The target is a plasmid stabilization system protein from Verrucomicrobiota.

Target sequence: MKYRLLVDLEAIAVLDAIPKKKRALLLERFVSLRSSPDQYADDHERDISGRRIEIHIYAGYAIHYWIDFADRHVKILTLKVAQ

Starting antibody Fv, with each chain numbered sequentially: VH: DVQLQESGPSLVKPSQTLSLTCSVTGDDIRYKDWSWIRKFPGNRLEYMGYVHYKGKKSYNPSLKSRISITRDTSKNQYYLDLNSVTTEDTATYYCANRNLNYWGQGTLVTVSA VL: DIVLTQSPATLSVTPGNSVSLSCRASQSVERDLHWYQQKSHESPRLLIKFAFIRNSGIPSRFSGSGSGTDFTLSINSVETEDFGMYFCQQDYSDNNTFGGGTKLEIK

Backbone model:
Amino acid sequence: MKYRLLVDLEAIAVLDAIPKKKRALLLERFVSLRSSPDQYADDHERDISGRRIEIHIYAGYAIHYWIDFADRHVKILTLKVAQ
Amino acid sequence: DVQLQESGPSLVKPSQTLSLTCSVTGDDIRYKDWSWIRKFPGNRLEYMGYVHYKGKKSYNPSLKSRISITRDTSKNQYYLDLNSVTTEDTATYYCANRNLNYWGQGTLVTVSA
Amino acid sequence: DIVLTQSPATLSVTPGNSVSLSCRASQSVERDLHWYQQKSHESPRLLIKFAFIRNSGIPSRFSGSGSGTDFTLSINSVETEDFGMYFCQQDYSDNNTFGGGTKLEIK
Repeated sequence: MKYRLLVDLEAIAVLDAIPKKKRALLLERFVSLRSSPDQYADDHERDISGRRIEIHIYAGYAIHYWIDFADRHVKILTLKVAQ
Repeated sequence: DVQLQESGPSLVKPSQTLSLTCSVTGDDIRYKDWSWIRKFPGNRLEYMGYVHYKGKKSYNPSLKSRISITRDTSKNQYYLDLNSVTTEDTATYYCANRNLNYWGQGTLVTVSA
Repeated sequence: DIVLTQSPATLSVTPGNSVSLSCRASQSVERDLHWYQQKSHESPRLLIKFAFIRNSGIPSRFSGSGSGTDFTLSINSVETEDFGMYFCQQDYSDNNTFGGGTKLEIK
């Protein structure tokens, strides 16, 4: 079962600013997150409101995303450099 | 694949410091959080704490005055130091990632005179 | 501290029968409740994430349910390799806690 993928404006801005090869890798991983969002995060943190944010390091970036299990959404919140 | 391996002494005397190393292969520890857990005789598990990739530490309050979790990113290792041990610290010690997906094999540490 | 209370402490079952293991949290942990299996002389093995999601490679006879404070691990048609200890764990708070465990043993 697939989740709906939502990408926040902050993450889109990072995607637009990075090399084409790295952007392609990240976009491929976003497709994987739609299918199995639970399988990739080794870390998590909580935002100010207490929401659990999954963190997956891939292609030199930390993908910060939230899984809405009830509504079956995966929202990519931001991408941070992790080198 | 990520692999974790604990190393250190199997016997520590009371009042000394228990020091363990976790060697990580297949991943770079610099950008992730890393945990220590222990299992007492009688199968009770206790989460000891973690070190955040930006240096923040989070320790179990019951251990707060005695525990230190540090890392050396150049060796891809992180460490547990537990001060002033007693026989009640006898346990199998595990290293693991933050989300507890990957565990080391565990190392038994016995605290006795 | 968030206390996780597992019951029963010991569960005897004949292989082929089904069982349910309970974990109750002292306060809501939402869905941040995970299940582990530990066999003798092995490290804990993650079975179920977020109350209901099977970890990769976990047989379909394992399933989880619940949210908030009451959680259940179900094993349909128990196999001989399933005997051992089962623990629930919460990471809703930074001070993770584990339940006291349920020993699954052959009847």

All structures and binding effects described here are computed, not measured.

The starting design serves as the reference, and we begin with light F50Y/D91Q. Light F50 lies against target R52 and F69, while light D91 rests on H44 and forms a salt bridge with R52. The pair is predicted to weaken binding. Y50 keeps its packing and adds a hydrogen bond to E54, and Q91 hydrogen-bonds to R52 and, through its backbone, to R46. These neutral bonds may be poor compensation for the lost charge pair.

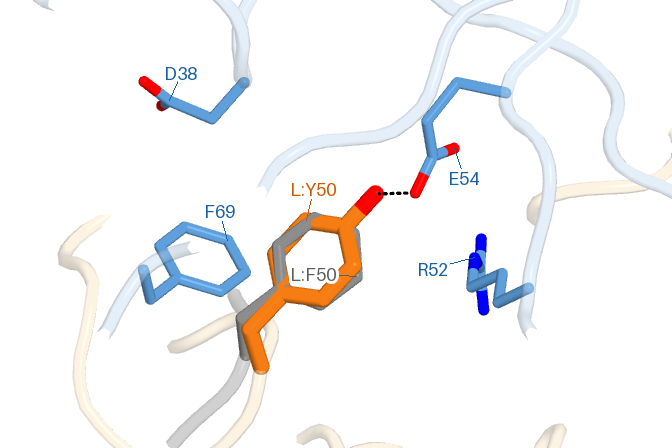
Light F50Y near target D38, R52, E54 and F69, with the old side chain gray, the new one orange and target residues blue. Only one of the repeated predictions is pictured each time, with dashes for its possible hydrogen bonds; some don't hold up in repeat predictions, and the text doesn't count them.

Heavy N101Y/light D91E changes an asparagine that only grazes target A41 and D42, along with the aspartate paired with R52. Binding is predicted to weaken sharply. E91 retains the salt bridge and the H44 contact, and Y101 gains a hydrogen bond to the backbone of target D38. The contacts do not explain the loss, though both side chains are larger and may fit less comfortably.

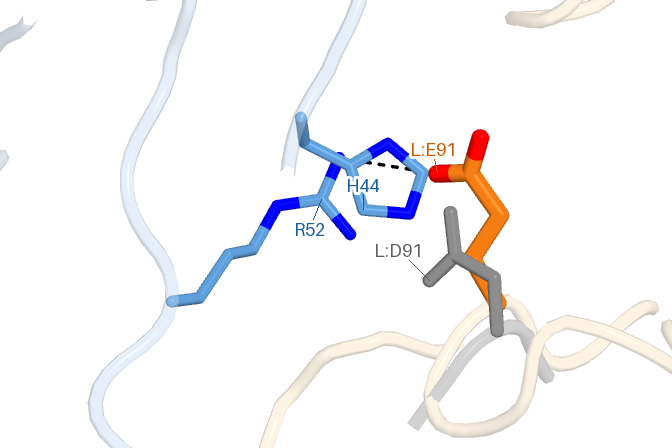
Light D91E with target H44 and R52.

In light F50E/F52L, both of the original phenylalanines touch target F69, and F50 also touches R52. The calculation predicts much weaker binding and cannot place the antibody reliably. With no contacts to read, I can only suspect that this patch needs its aromatic rings.

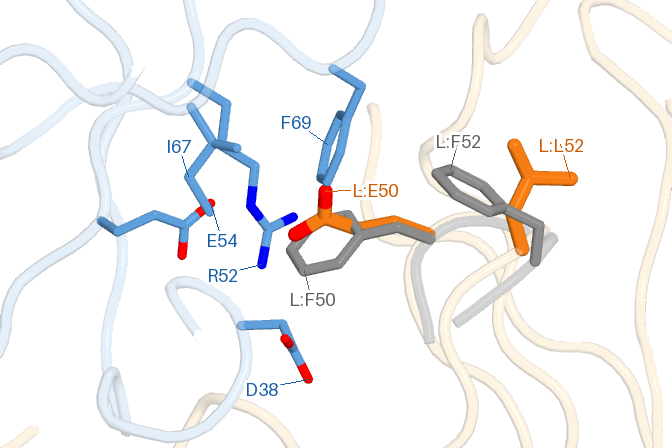
Light F50E/F52L laid onto the earlier design's pose, with target D38, R52, E54, I67 and F69.

Next comes heavy H52Y/light Y92E. Heavy H52 has no persistent target contact, and light Y92 hydrogen-bonds to target R46 through its backbone. This variant is predicted to weaken binding. Y52 finds no steady partner, and E92 keeps the backbone bond without forming a salt bridge to the arginine. Light K49 also loses its hydrogen bond to the target D38 backbone, which may contribute.

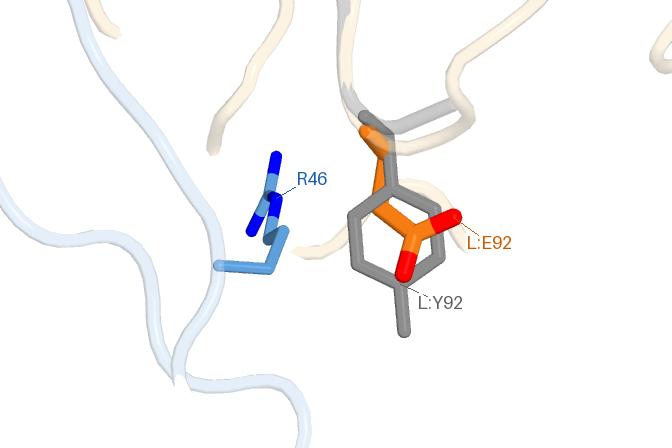
Light Y92E beside target R46.

Heavy R30Y/light F50I replaces an arginine that brushes target Q83 and the ring lying against R52 and F69. Predicted binding is far weaker, and no trustworthy pose emerges. A branched isoleucine may be a poor stand-in for a flat ring against arginine and phenylalanine, although the heavy substitution could share the blame.

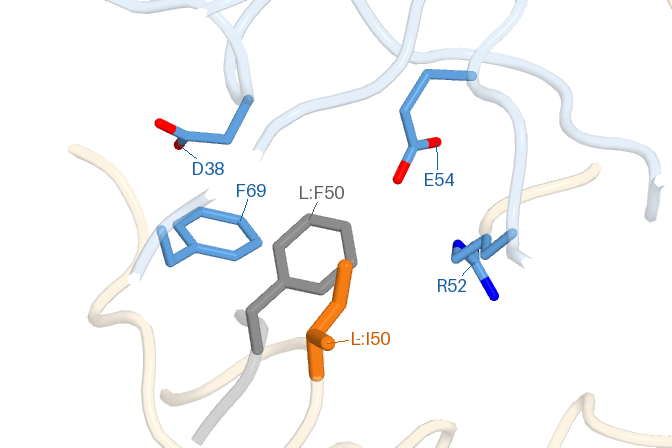
Light F50I with target D38, R52, E54 and F69.

Light D91Y/Y92E alters the neighbors that engage target H44 and R52, and R46, respectively. It is predicted to weaken binding severely, leaving the docking uncertain. Moving the acid one position along apparently does not preserve its role, and a tyrosine at 91 may also be too bulky.

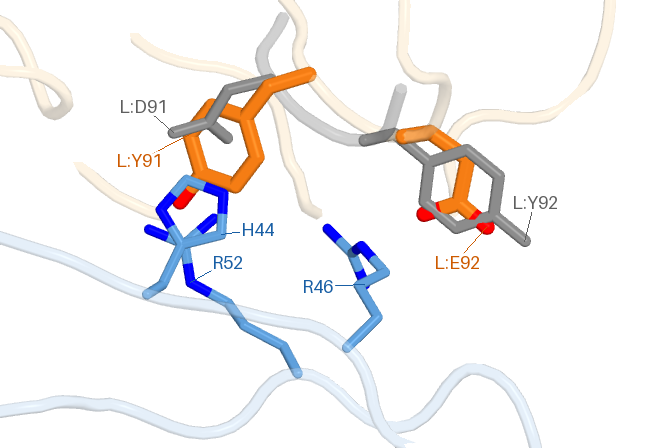
Light D91Y/Y92E laid onto the earlier design's pose, with target H44, R46 and R52.

Consider heavy Y31F/light I53L. Heavy Y31 sits against target I57, A82 and Q83 and hydrogen-bonds to the Q83 backbone; light I53 contacts D38 and F69. Together the substitutions are predicted to strengthen binding, and this variant becomes the reference. F31 keeps I57 and Q83 but gives up the hydrogen bond and A82, L53 keeps the same partners, and heavy R98 gains a hydrogen bond to target H44. A subtly better nonpolar fit is plausible, but neither substitution can be credited alone.

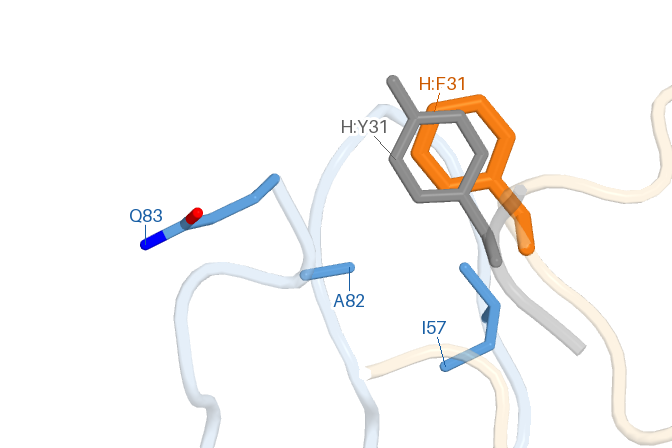
Heavy Y31F with target I57, A82 and Q83, the old binder laid onto the new pose.

Heavy N101V/light N55E changes two asparagines that have no steady hold on the target in this reference. The prediction is weaker binding. Neither replacement makes a lasting contact, and heavy F31 slips away from target Q83. The effect may be indirect, through loop shape, but the contacts do not settle it.

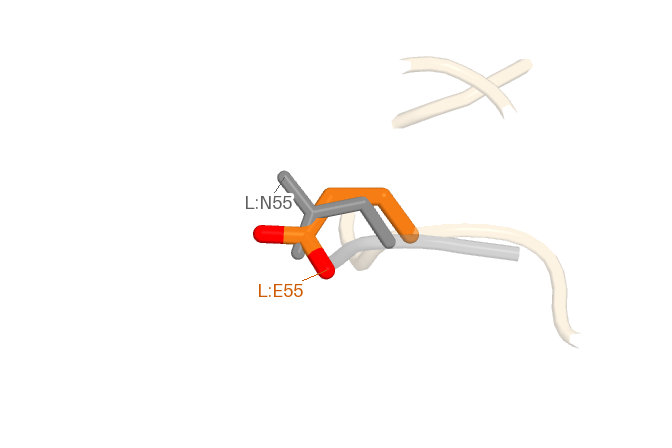
Light N55E, with no target residue close enough to be drawn.

In heavy R98G/light F52M, the arginine being replaced forms a salt bridge with target D43 and both packs against and hydrogen-bonds to H44, while light F52 touches F69. Binding is predicted to weaken greatly. G98 merely skims D42, and M52 has no stable contact. Light F50 picks up target D38, but that is probably small recompense for losing both a charge pair and an aromatic contact.

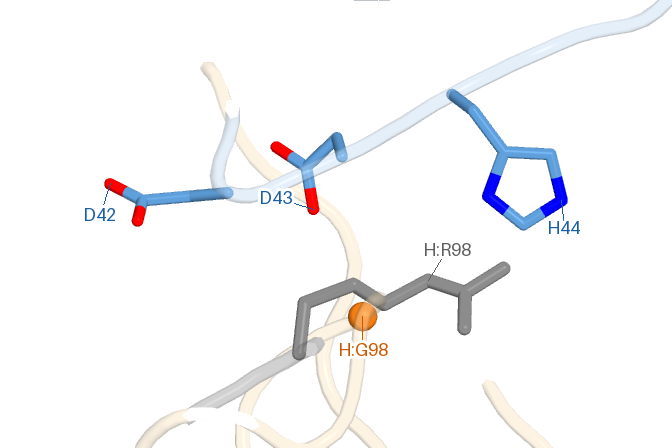
Heavy R98G with target D42, D43 and H44.

Light D91N/Y92F acts on the aspartate at target H44 and R52 and on the tyrosine, which now lies against R46. A large weakening of binding is predicted. F92 preserves its packing, and N91 stays on H44, but its link to R52 is reduced to a hydrogen bond. Heavy R98 also loses its hydrogen bond to H44. Since asparagine is nearly the same shape as aspartate, I suspect the missing charge.

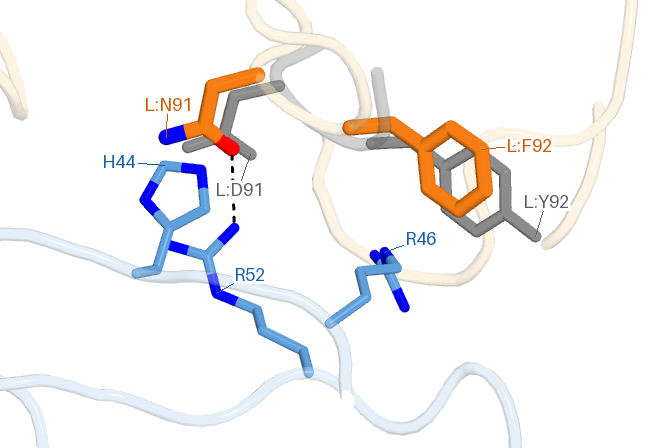
Light D91N/Y92F with target H44, R46 and R52.

Heavy F31Y/light F52H restores the hydroxyl to the ring touching target I57 and Q83, and changes one of the rings on F69. This is predicted to weaken binding. Y31 contacts I57 and A82 without recovering its bond to Q83, and light H52 remains on F69. Both rings are now more polar, which may suit these hydrophobic partners less well.

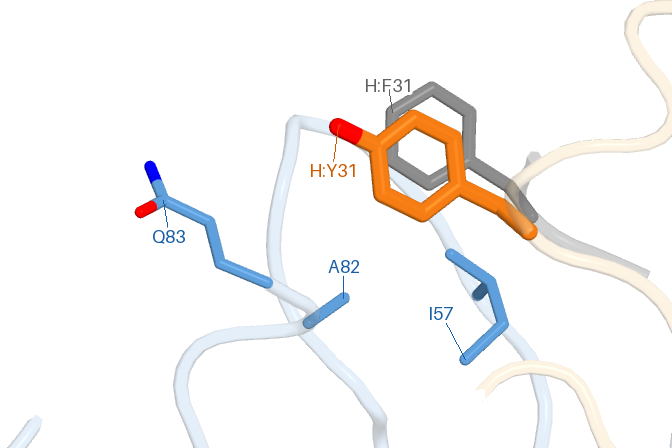
Heavy F31Y with target I57, A82 and Q83.

Heavy R98L/light F50Y revisits the arginine at target D43 and H44 and the phenylalanine at R52 and F69. The model predicts that binding weakens markedly. Y50 again keeps its packing and reaches E54, but L98 has no steady contact and heavy F31 loses Q83. The arginine's lost interactions are the likelier cause, although Y50 has not been tested alone.

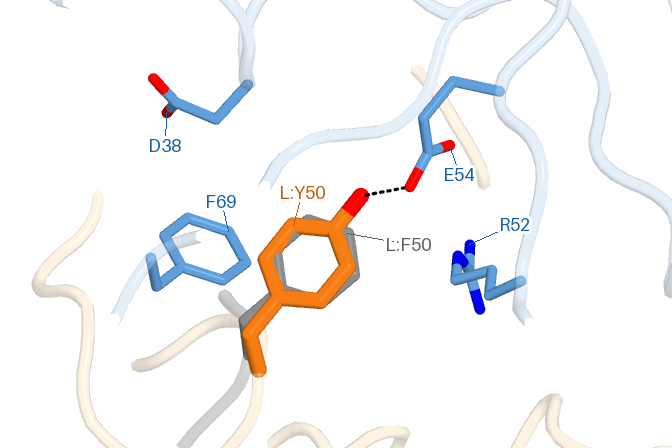
Light F50Y with target D38, R52, E54 and F69.

Now take heavy D33S/light S93T. Heavy D33 presses against target D43, placing like charges close together, while light S93 has no regular target contact. The variant is predicted to strengthen binding and takes over as the reference. S33 hydrogen-bonds to D43, and T93 still has no steady partner. Heavy H52 loses a hydrogen bond to D43, but heavy R98 now packs against that aspartate and heavy Y53 reaches target I55. Trading repulsion for a hydrogen bond is the natural explanation, though the substitutions were not separated.

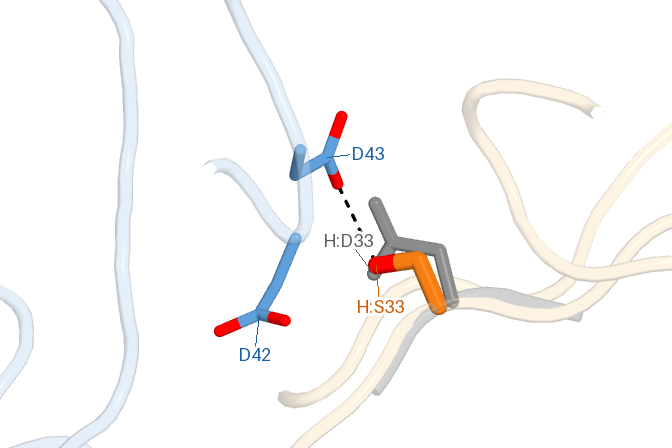
Heavy D33S with target D42 and D43.

Heavy S33K/R98V replaces the serine hydrogen-bonded to target D43 and the arginine salt-bridged to it. Weaker binding is predicted. K33 takes over the salt bridge and V98 touches D43, but heavy Y53 loses I55 and I57, and heavy F31 shifts from I57 to A82. Supplying the charge from position 33 seems to come at the expense of neighboring hydrophobic packing.

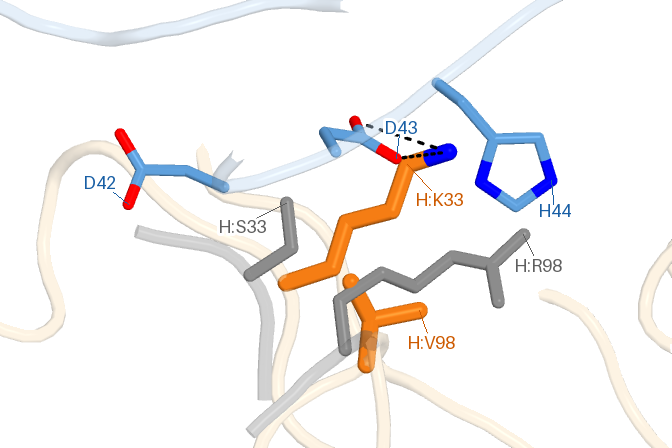
Heavy S33K/R98V with target D42, D43 and H44.

In heavy Y53L/light D91Y, the outgoing tyrosine spans target D43, I55, I57 and A62, with a backbone hydrogen bond to Q83; the aspartate holds H44 and R52. The combination is predicted to weaken binding drastically. Heavy L53 makes only glancing contact with D43 and I57, and light Y91 lies against H44 and R52 with no salt bridge. Heavy S33 also loses its packing on D43. Losses in both chains probably add up.

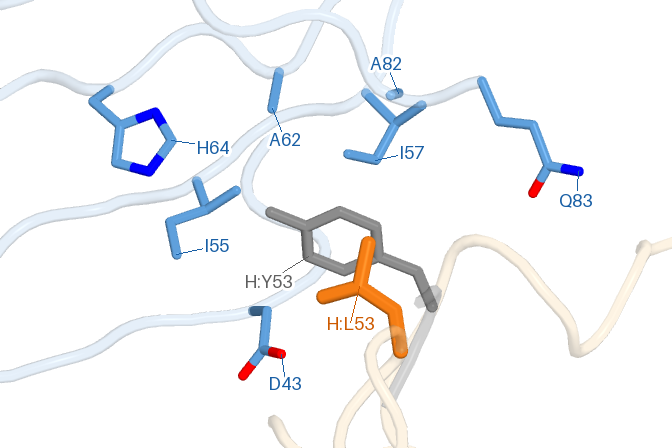
Heavy Y53L with target D43, I55, I57, A62, H64, A82 and Q83.

Light F52W/L53Y enlarges two residues that touch target F69, with L53 also touching D38. Predicted binding weakens. W52 has no sustained contact, while light Y53 stays on F69 and exchanges its D38 contact for a hydrogen bond to target Y3. Larger rings evidently need not mean better packing here.

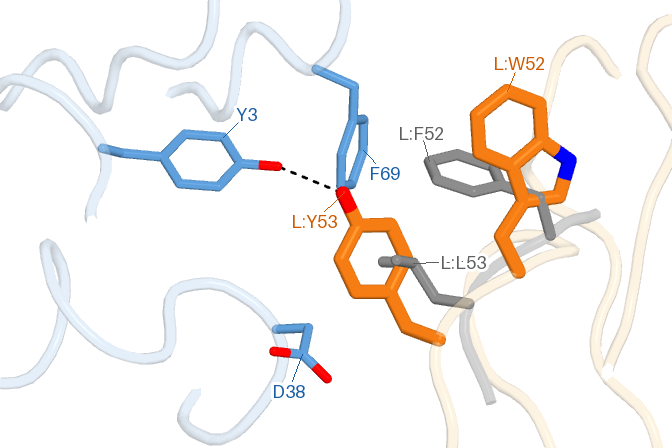
Light F52W/L53Y with target Y3, D38 and F69.

Heavy Y53W/light Y92F changes the ring spread over target D43, I55, I57 and A62, and the ring against R46. Binding is predicted to stay about the same, so the reference stands. W53 keeps that packing and adds A82 but lacks the backbone bond to Q83; F92 stays on R46. Both sites seem to accept another aromatic, which also points to D91N as the main problem in light D91N/Y92F.

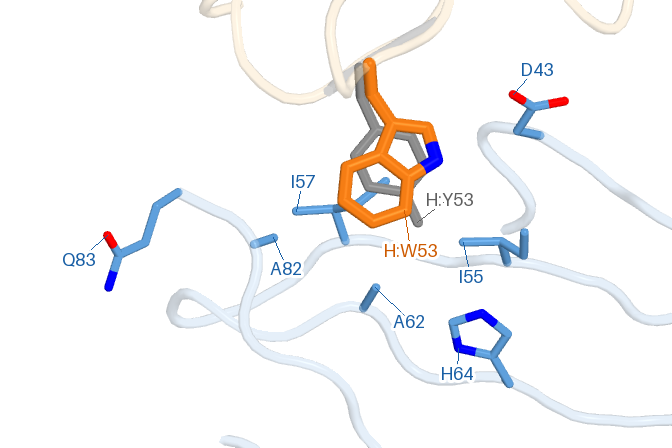
Heavy Y53W with target D43, I55, I57, A62, H64, A82 and Q83.

Heavy F31L/S33T alters the phenylalanine on target I57 and Q83 and the serine bonded to D43. The prediction is essentially unchanged binding, and the reference is retained. L31 keeps I57 but not Q83, and T33 preserves both the hydrogen bond and the packing with D43. A nonpolar group at 31 and a small hydroxyl-bearing residue at 33 appear sufficient.

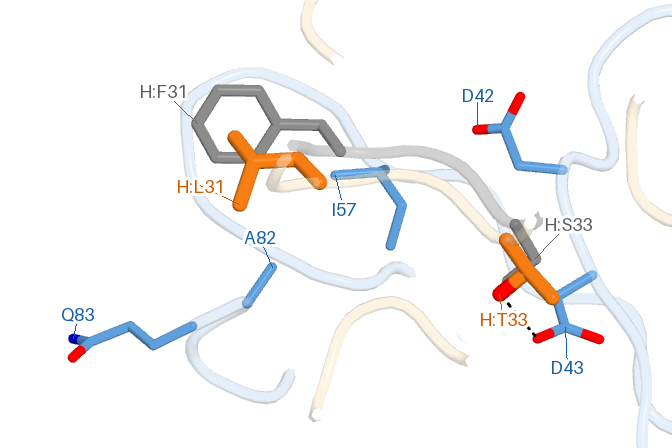
Heavy F31L/S33T with target D42, D43, I57, A82 and Q83.

The best design overall carries heavy Y31F/D33S and light I53L/S93T. It has a confidently modelled interface and is predicted to bind far more strongly than the start.

Final sequences: VH: DVQLQESGPSLVKPSQTLSLTCSVTGDDIRFKSWSWIRKFPGNRLEYMGYVHYKGKKSYNPSLKSRISITRDTSKNQYYLDLNSVTTEDTATYYCANRNLNYWGQGTLVTVSA VL: DIVLTQSPATLSVTPGNSVSLSCRASQSVERDLHWYQQKSHESPRLLIKFAFLRNSGIPSRFSGSGSGTDFTLSINSVETEDFGMYFCQQDYTDNNTFGGGTKLEIK

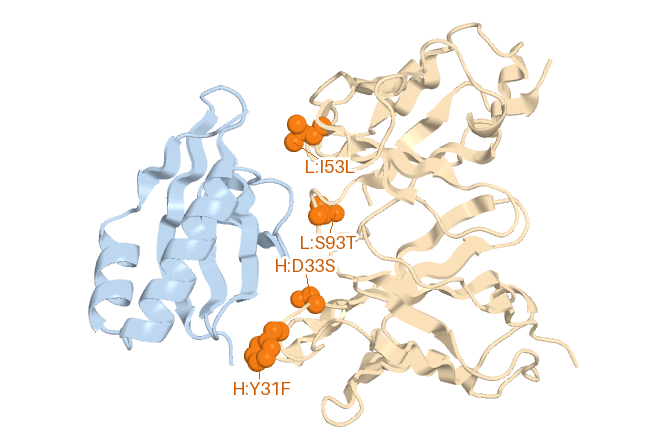
The final complex, with the target pale blue, the binder pale orange and side chains that differ from the start as orange spheres.

The predictions favor a binder that matches this target's alternating charges. Target D43 is best served by a small hydrogen-bonding residue at heavy 33, serine or threonine, together with arginine at heavy 98. Target R46 and R52 face the acids light E30, D32 and D91, and every variant replacing D91 is predicted to bind more weakly, even with glutamate. Light K49 pairs with target D38, and heavy N99 hydrogen-bonds to H44 and the A41 backbone.

Around these polar contacts, the models favor a large aromatic at heavy 53 over target I55, I57 and A62, phenylalanine or leucine at heavy 31 against I57, and an aromatic at light 92 against R46. Target F69 is best covered by phenylalanines at light 50 and 52, with leucine at 53. The predictions argue against an acid at heavy 33, added bulk at light 52 and 53, and giving up a salt bridge or ring contact for extra hydrogen bonds. Because the substitutions all came in pairs, these preferences for individual positions remain inferences.